Designing a nanobody against a Methanoregula protein

The target is a DNA primase/nucleoside triphosphatase C-terminal domain-containing protein from Methanoregula, or possibly one domain of it.

Target sequence: MRLSAMYPLDIIQEQEKRIQSLEKELTELRQGLAAVHDYFLQIRAQADEQSISAEINLGIVRPLKEDDAEFEGIWDFHEKMLVSDPKGTVPLDIMYDTYAQFCRKSNKKPVDKDAFEYLLPQMENPRPVVFRGKWQGCRFR

Starting nanobody, numbered sequentially rather than by an antibody scheme: QLQLVESGGGLVQAGGSMRLSCAASRNSFPKFMGWHRQAPGKQRELVAKIFLQYTKYADSVKGRFTISRDNTKNTVYLQMNSLKVEDTAVYYCAAKISASGPPYWGQGTQVTVSS

This is the structural model for those sequences.
């Protein structure tokens, strides 16, 4: 019987159990988040259809949310200037000022800061999120 | 590789309503989608576009047409109400997969509004 081999194997087996448990929890959380996301999308789509139907039935024609044609500038900024970095952070003011400067160089009007903070987290690879006054999960290229 | 499949066009009387659909054939739903139209002898013009939750409409359709999207079905819709004869055109679905790249187009669907 090899005591040294048996001791390290016990540690490895315990860590493998911990990994499997964490993977199960992560999978359950991911599935739950996806379900909540899908539910919100369905509710929004239904509410938009009900609002349109009510306005049509009353003979009132109202535009839905109007957007500046320059919202494409946020998409362009995200594609060209940001990269995923799980440990990366960018201060709020630096991010917006860099975005605004990027738009000026492209002869585009930037959206205001509130709209920028609402829109940027809805993009992917990276998906920046604000935490403790900083954008998390990204860095400048 | 992105394919856009349009449906819902046809003949409708003035004052009527019609809904166009455009399904995208990819795993990821394009962030930018829209509808354009081209009447006989005229240039293709923007009707409506959607970027995430934000929309923009041509002045001629504002208040009558509504663009919406269903991210779970990778589908964008154009609800057209209070249709006029001048809305008669071929309607094209468009999508972009990059901010600076060219749009992808559907084959178009005919909408004919009769008086």
């Amino acid at each position: 019987m090899r005591l040294s081999a048996m001791y390290p194997l016990d540690i490895i087996q315990e860590q493998e159990k911990r990994i499997q448990s964490l993977e199960k929890e992560l999978t359950e959380l991911r599935q739950g988040l996806a379900a909540v996301h899908d539910y919100f999308l369905q509710i929004r789509a239904q509410a938009d259809e009900q609002s349109i139907s009510a306005e049509i039935n009353l003979g009132i024609v109202r535009p839905l949310k109007e957007d500046d044609a320059e919202f494409e500038g946020i998409w362009d900024f995200h594609e060209k200037m940001l990269v995923s970095d799980p440990k990366g952070t960018v201060p709020l003011d630096i991010m917006y000022d860099t975005y605004a400067q990027f738009c000026r160089k492209s002869n585009k009007k930037p959206v205001d800061k509130d709209a920028f903070e609402y829109l940027l987290p809805q993009m992917e690879n990276p998906r920046p999120v604000v935490f403790r006054g900083k954008w998390q999960g990204c860095r400048f290229r | 590789q992105l394919q856009l499949v349009e449906s819902g066009g046809g003949l409708v009387q003035a004052g009527g309503s019609m809904r166009l659909s455009c399904a995208a054939s990819r795993n990821s739903f394009p962030k930018f989608m829209g509808w354009h139209r081209q009447a006989p002898g005229k240039q293709r013009e923007l009707v409506a576009k959607i970027f995430l939750q934000y929309t923009k409409y041509a002045d001629s359709v504002k208040g009558r047409f509504t663009i919406s999207r269903d991210n779970t079905k990778n589908t964008v819709y154009l609800q057209m109400n209070s249709l006029k004869v001048e809305d008669t055109a071929v309607y094209y679905c468009a999508a972009k997969i990059s901010a600076s790249g060219p749009p992808y187009w559907g084959q178009g669907t005919q909408v004919t509004v009769s008086s």

Every structure and effect on binding described here is a computer prediction, not a measurement.

What happens when p.Lys49Met removes a positive charge from CDR2, the nanobody's second binding loop? The starting design has no reliable placement on the target, so Lys49 has no known partners. The variant scores below the start, which remains the working design. Its placement is also uncertain, leaving no contacts to explain the drop.

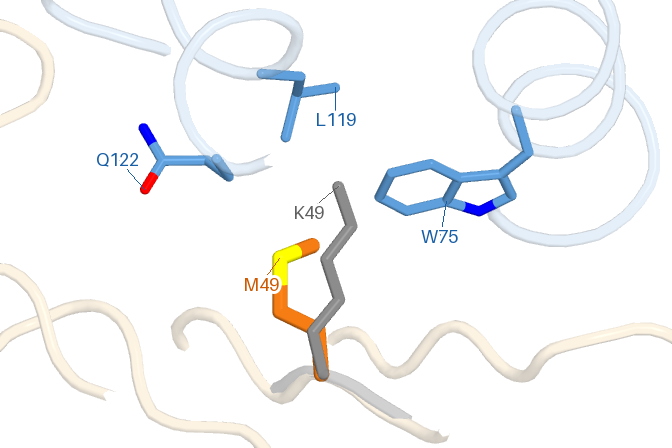
The p.Lys49Met site, with the old side chain gray, the new one orange, and target residues Trp75, Leu119 and Gln122 blue. Here and below, any dashes link polar atoms that lie close in one sampled model; only those that persist from model to model count as bonds in the text.

How does CDR2 respond to p.Gln53Pro, which trades a flexible polar residue for a rigid ring? It underperforms in silico. Proline restricts the backbone and may distort the loop, but without a trustworthy pose for either design, that is a guess.

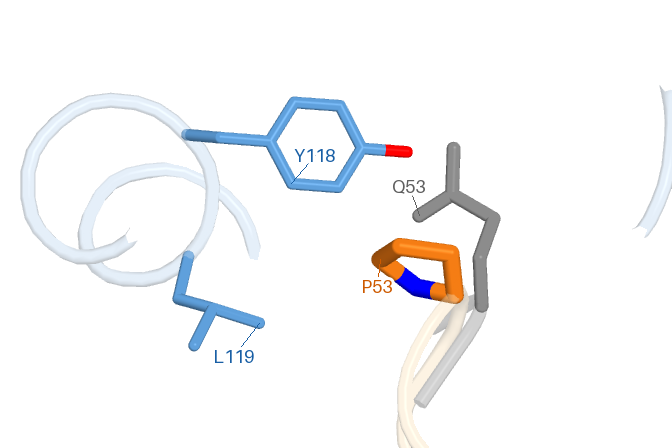
The p.Gln53Pro site beside target Tyr118 and Leu119.

What if that proline comes with two CDR2 neighbors, as p.Leu52Ile + p.Gln53Pro + p.Thr55Ala? This set is expected to hurt binding too. The nanobody still finds no convincing position, and the effects of reshaping residue 52 and trimming residue 55 cannot be separated.

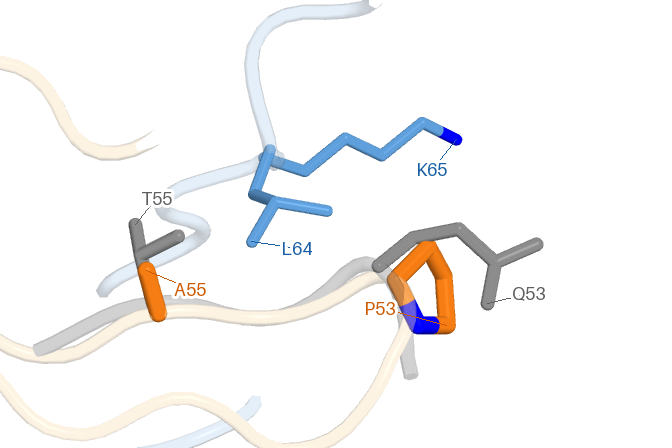
Mutations p.Gln53Pro and p.Thr55Ala with target Leu64 and Lys65.

What comes of changing all three loops with p.Phe32Ile + p.Tyr54Phe + p.Ala99Pro? CDR1 gives up an aromatic ring, CDR2 sheds a hydroxyl and CDR3 takes a proline. The result scores below the start, again with no dependable interface to show why.

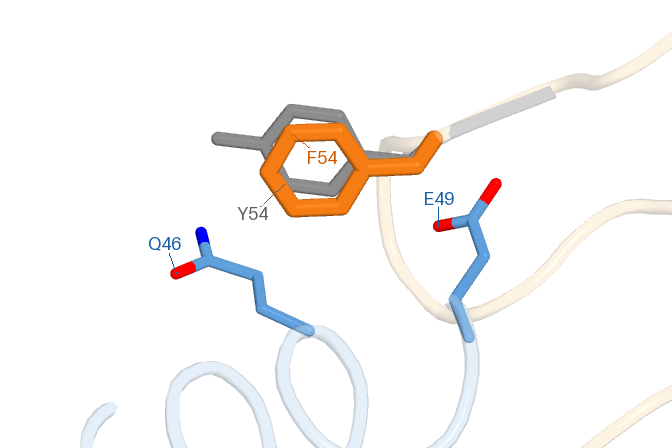
The p.Tyr54Phe site with target Gln46 and Glu49.

How does the set p.Phe32Leu + p.Leu52Ile + p.Lys56Arg fare? None of the old residues has assignable contacts. The variant scores far above the start and becomes the working design, now with a well-defined pose.

In CDR1, Leu32 rests against Phe71, Glu72 and Trp75 on a target helix. In CDR2, Ile52 meets target Gln122, while Arg56 lies against target Glu70 and Phe71 and forms a salt bridge with the glutamate. Leucine beside aromatic rings and arginine beside an acid are plausible matches, though no single mutation can take the credit.

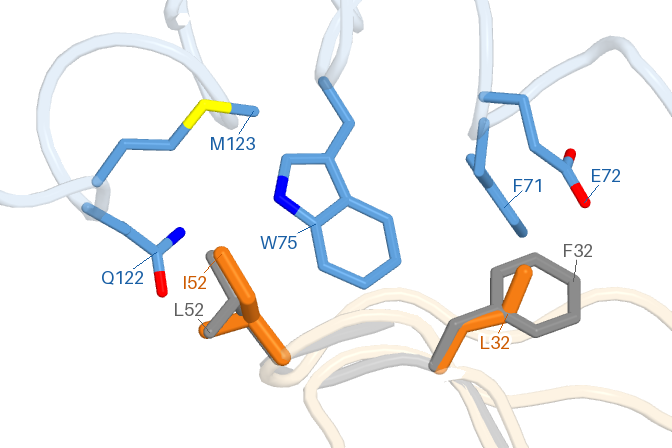
Mutations p.Phe32Leu and p.Leu52Ile among target Phe71, Glu72, Trp75 and Gln122.

What does another lysine-to-arginine swap, p.Lys49Arg, do? The binder's Lys49 now forms salt bridges with target Asp68 and Glu70 and leans on Phe71. The mutation underperforms in silico and is dropped. In a shifted pose, Arg49 keeps Phe71 but pairs with Glu72 instead. Its broader charged tip probably fits the original acids less well, so charge alone seems insufficient.

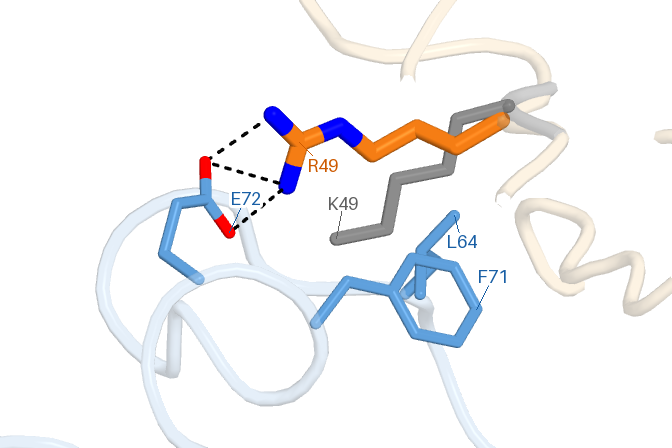
The p.Lys49Arg site with target Leu64, Phe71 and Glu72.

What about a larger hydrophobic side chain in CDR3, through p.Ala99Leu? The binder's Ala99 sits against target Trp75 and Asp76. Leucine scores far below the working design, and the nanobody can no longer be placed reliably. A spot that accommodates a methyl group may lack room for more.

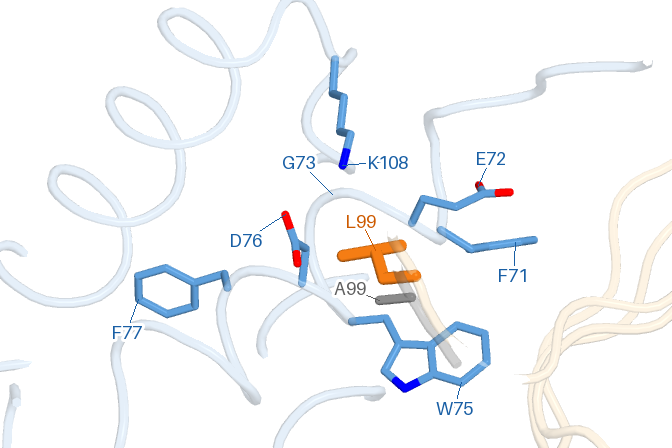
An overlay of p.Ala99Leu with target Glu72, Trp75 and Asp76.

How does an acid in CDR2, from p.Gln53Asp, change things? The binder's Gln53 only grazes target Tyr118. This mutation is expected to help, and it joins the working design. The pose adjusts, and Asp53 both presses against Tyr118 and hydrogen bonds to it. A short carboxylate is a good acceptor for a tyrosine hydroxyl, which may account for the gain.

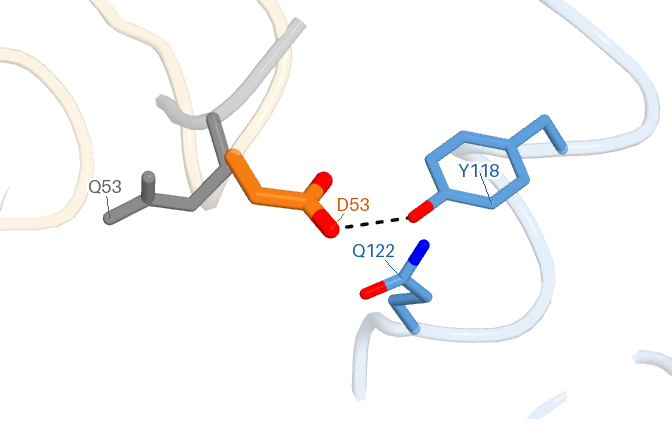
The p.Gln53Asp site with target Tyr118 and Gln122.

With Asp53 in place, what does p.Ala99Leu do? Ala99 still contacts target Trp75 and Asp76. Once more, leucine underperforms badly in silico. It keeps both partners and adds Glu72, but the nanobody shifts: its Lys49 loses a salt bridge it now has with target Asp67, and its Lys96 stops packing against Glu72. The extra bulk seems to gain a local contact at the expense of others.

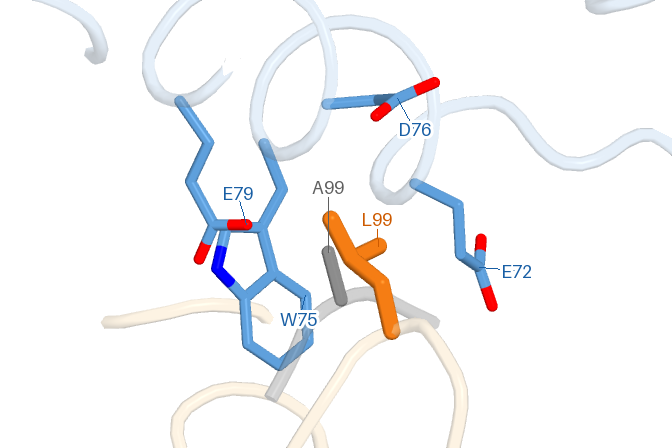
The p.Ala99Leu site among target Glu72, Trp75, Asp76 and Glu79.

What if p.Thr55Gly removes a CDR2 side chain altogether? The binder's Thr55 makes only glancing contact with target Phe71. The variant scores above the working design and replaces it. Gly55 has no lasting contact of its own, but the pose shifts and the binder's Phe51 gains target Ile74. Glycine's small size or flexibility may let the loop seat that ring more fully.

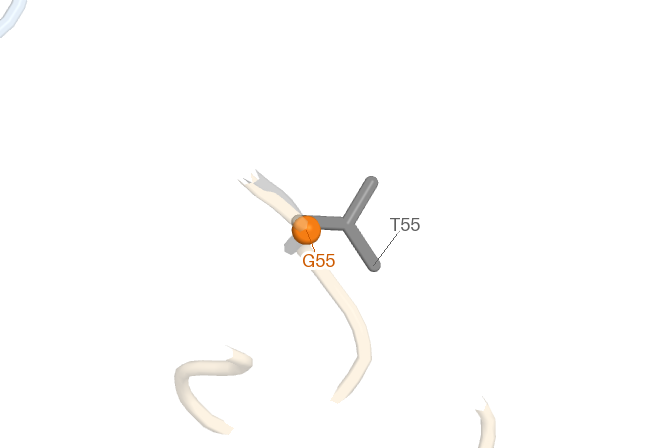
The p.Thr55Gly site, with no target residue close enough to draw.

How does p.Leu32Phe + p.Lys49Asn + p.Ile97Trp compare? The binder's Leu32 touches target Phe71, Glu72 and Trp75; its Lys49 pairs with Asp67 and Asp68 and contacts Phe71; and its Ile97, in CDR3, brushes Trp75. Together the mutations are expected to hurt greatly, and no clear pose survives. Losing the charge that faces two aspartates could be responsible, as could crowding from either new ring.

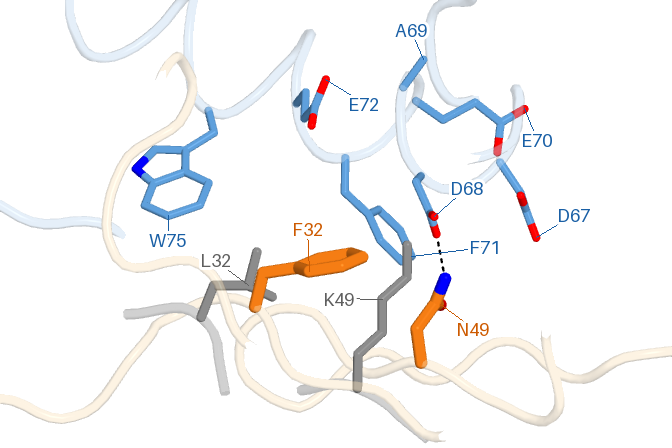
Mutations p.Lys49Asn and p.Leu32Phe with target Asp67, Asp68, Phe71 and Trp75.

What does a large aromatic ring do in CDR3, with p.Ala99Trp? It replaces the methyl group lying against target Trp75 and Asp76. The variant scores far below the working design. Trp99 contacts both residues and Glu72, hydrogen bonds to Asp76 and makes a backbone hydrogen bond with Glu79, but all in a different pose. Making room for the ring probably forces a poorer overall fit, however attractive its own contacts look.

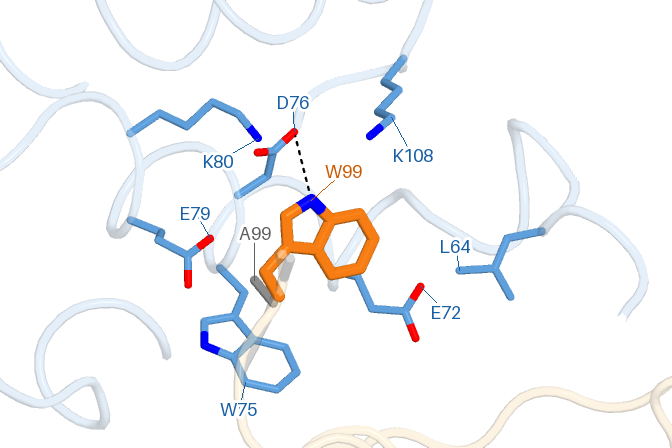
The p.Ala99Trp site with target Glu72, Trp75, Asp76 and Glu79.

What follows from trimming three side chains with p.Phe51Val + p.Tyr54Phe + p.Ser98Ala? In CDR2, Phe51 nestles among target Phe71, Ile74, Trp75, Leu119 and Met123, while Tyr54 covers target Phe71, Ala115, Tyr118 and Leu119. Ser98, in CDR3, just reaches target Trp75. This round underperforms heavily in silico, leaving the placement uncertain. Valine may be too small for the hydrophobic patch, although the two missing hydroxyls could also matter.

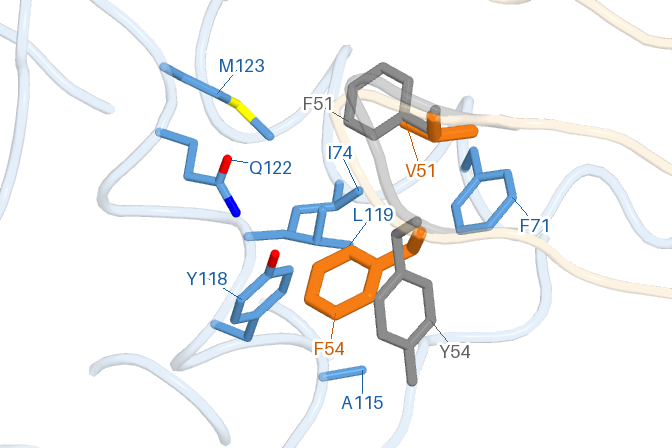
An overlay of p.Phe51Val and p.Tyr54Phe with target Phe71, Ile74, Tyr118 and Leu119.

Where does p.Lys49Arg + p.Tyr54Ala + p.Ala99Leu land? It alters the binder's lysine at target Asp67 and Asp68, its tyrosine at Phe71 and Tyr118, and its alanine at Trp75 and Asp76. It scores far below the working design and has no credible pose. Two of these mutations were already unfavorable alone, so the cost of removing the tyrosine ring remains unknown.

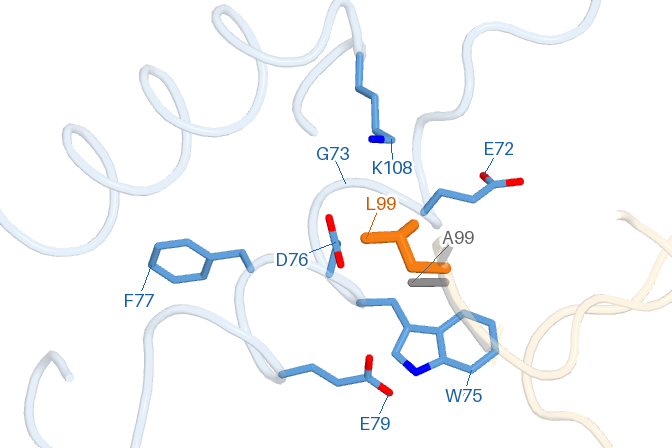
An overlay of p.Ala99Leu with target Trp75, Asp76 and Glu79.

How does the hydrophobic patch take a bigger ring, through p.Phe51Trp? The binder's Phe51 touches target Phe71, Ile74, Trp75, Leu119 and Met123. The swap is expected to hurt. As the pose shifts, Trp51 loses Ile74 while keeping the other partners. That is the contact that arrived with Gly55, suggesting that phenylalanine better matches the shape of this surface.

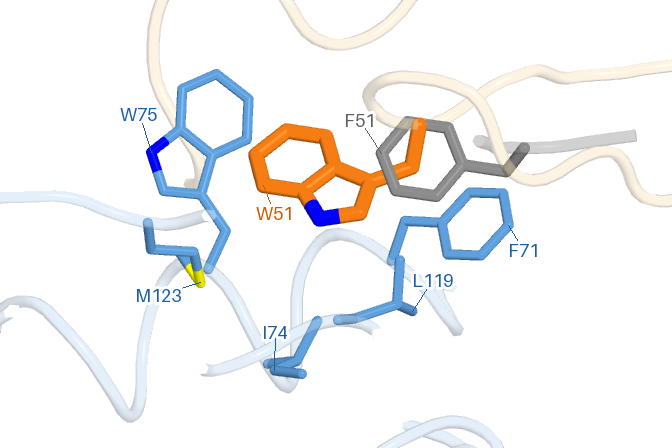
The p.Phe51Trp site among target Phe71, Ile74, Trp75, Leu119 and Met123.

What does reversing a charge with p.Asp53Arg do? The binder's Asp53 lies against target Tyr118 and hydrogen bonds to it. Arginine underperforms by a wide margin in silico. In a shifted pose it leaves Tyr118 and forms a salt bridge with target Asp38. Being long and a hydrogen bond donor, it probably cannot fill aspartate's role, and the new pairing does not appear to compensate.

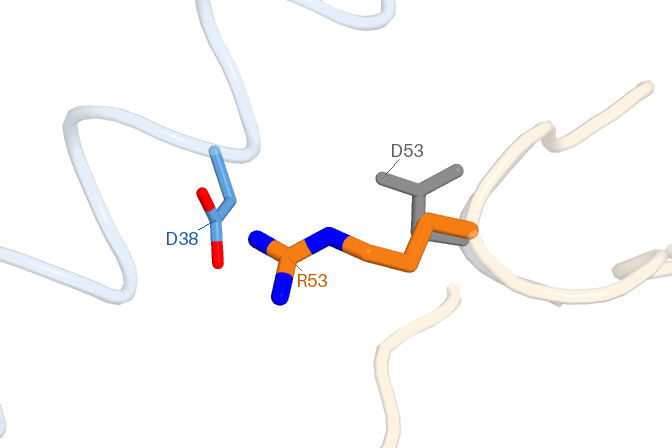
The p.Asp53Arg site with target Asp38.

What is the effect of p.Lys49Arg + p.Phe51Arg + p.Ile52Leu, all in CDR2? Lys49 pairs with target Asp67 and Asp68, Phe51 fills the hydrophobic patch, and Ile52 touches target Gln122. The combination scores far below the working design, with no dependable pose. Putting a charge among nonpolar residues is a likely cause, but Arg49 was unfavorable alone and this round cannot divide the blame.

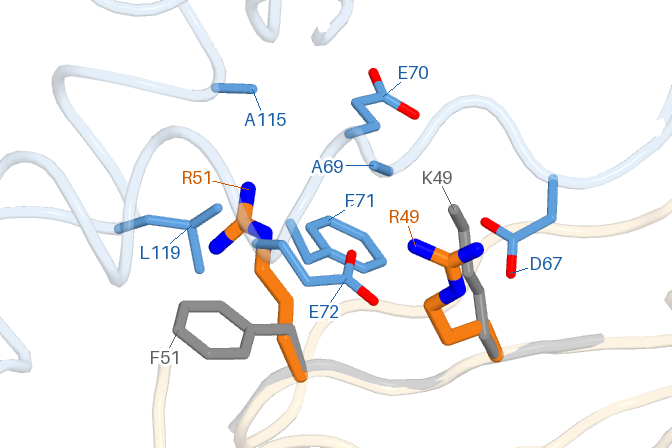
An overlay of p.Phe51Arg and p.Lys49Arg with target Asp67, Phe71 and Leu119.

What happens when p.Ala99Lys brings a positive charge to CDR3? The binder's Ala99 rests against target Trp75 and the acidic Asp76. The mutation is expected to hurt greatly and is not kept. Lys99 touches the same two residues without forming a salt bridge, and the pose shifts. As with leucine here, the binder's Lys49 loses its salt bridge to target Asp67, and its Lys96 no longer lies against target Glu72. With leucine, tryptophan and lysine all scoring far below alanine, size seems to matter more than chemistry at this position.

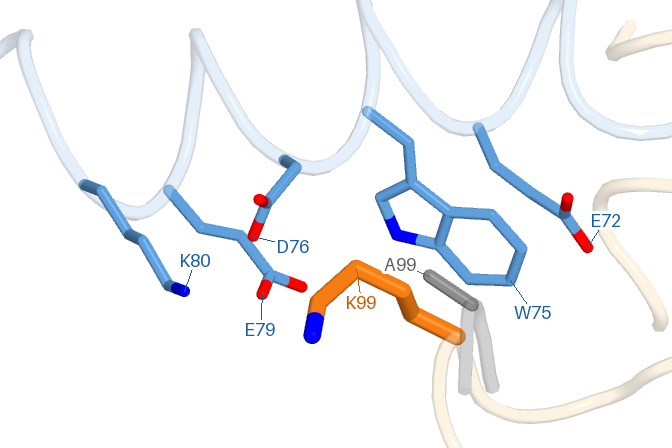
The p.Ala99Lys site with target Glu72, Trp75, Asp76 and Glu79.

The best design overall carries p.Phe32Leu + p.Leu52Ile + p.Gln53Asp + p.Thr55Gly + p.Lys56Arg. It scores far above the start, and its interface is predicted with confidence.

Final sequence: QLQLVESGGGLVQAGGSMRLSCAASRNSFPKLMGWHRQAPGKQRELVAKIFIDYGRYADSVKGRFTISRDNTKNTVYLQMNSLKVEDTAVYYCAAKISASGPPYWGQGTQVTVSS

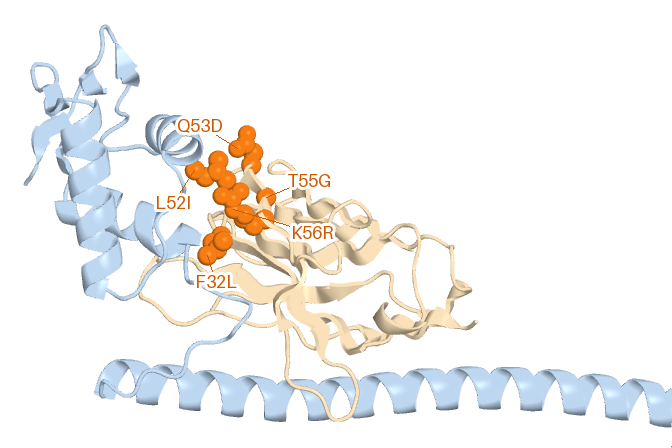
The final complex, with the target pale blue, the nanobody pale orange, and side chains that differ from the start as orange spheres.

The predictions favor a binder that covers this target's hydrophobic helical surface and meets the neighboring acids with positive charges. CDR2 carries most of the interface. Its Phe51 sits among target Phe71, Ile74, Trp75, Leu119 and Met123, and its Tyr54 extends the aromatic cover to Ala115 and Tyr118. The binder's Leu32 and Lys31 add packing at target Trp75, and its Ile52 does so at Gln122.

Around that core, binder Lys49 pairs with target Asp67 and Asp68, binder Arg56 with Glu70, and binder Lys96 with Glu72. Single mutations support lysine over arginine at 49, phenylalanine over tryptophan at 51, aspartate at 53 for target Tyr118, glycine at 55 and alanine at 99. The other preferences rest on modelled contacts or grouped mutations and are less certain.

The predictions argue most strongly against arginine at 53 and bulk at 99. An added contact counts for little here if making it moves the nanobody away from the partners it already has.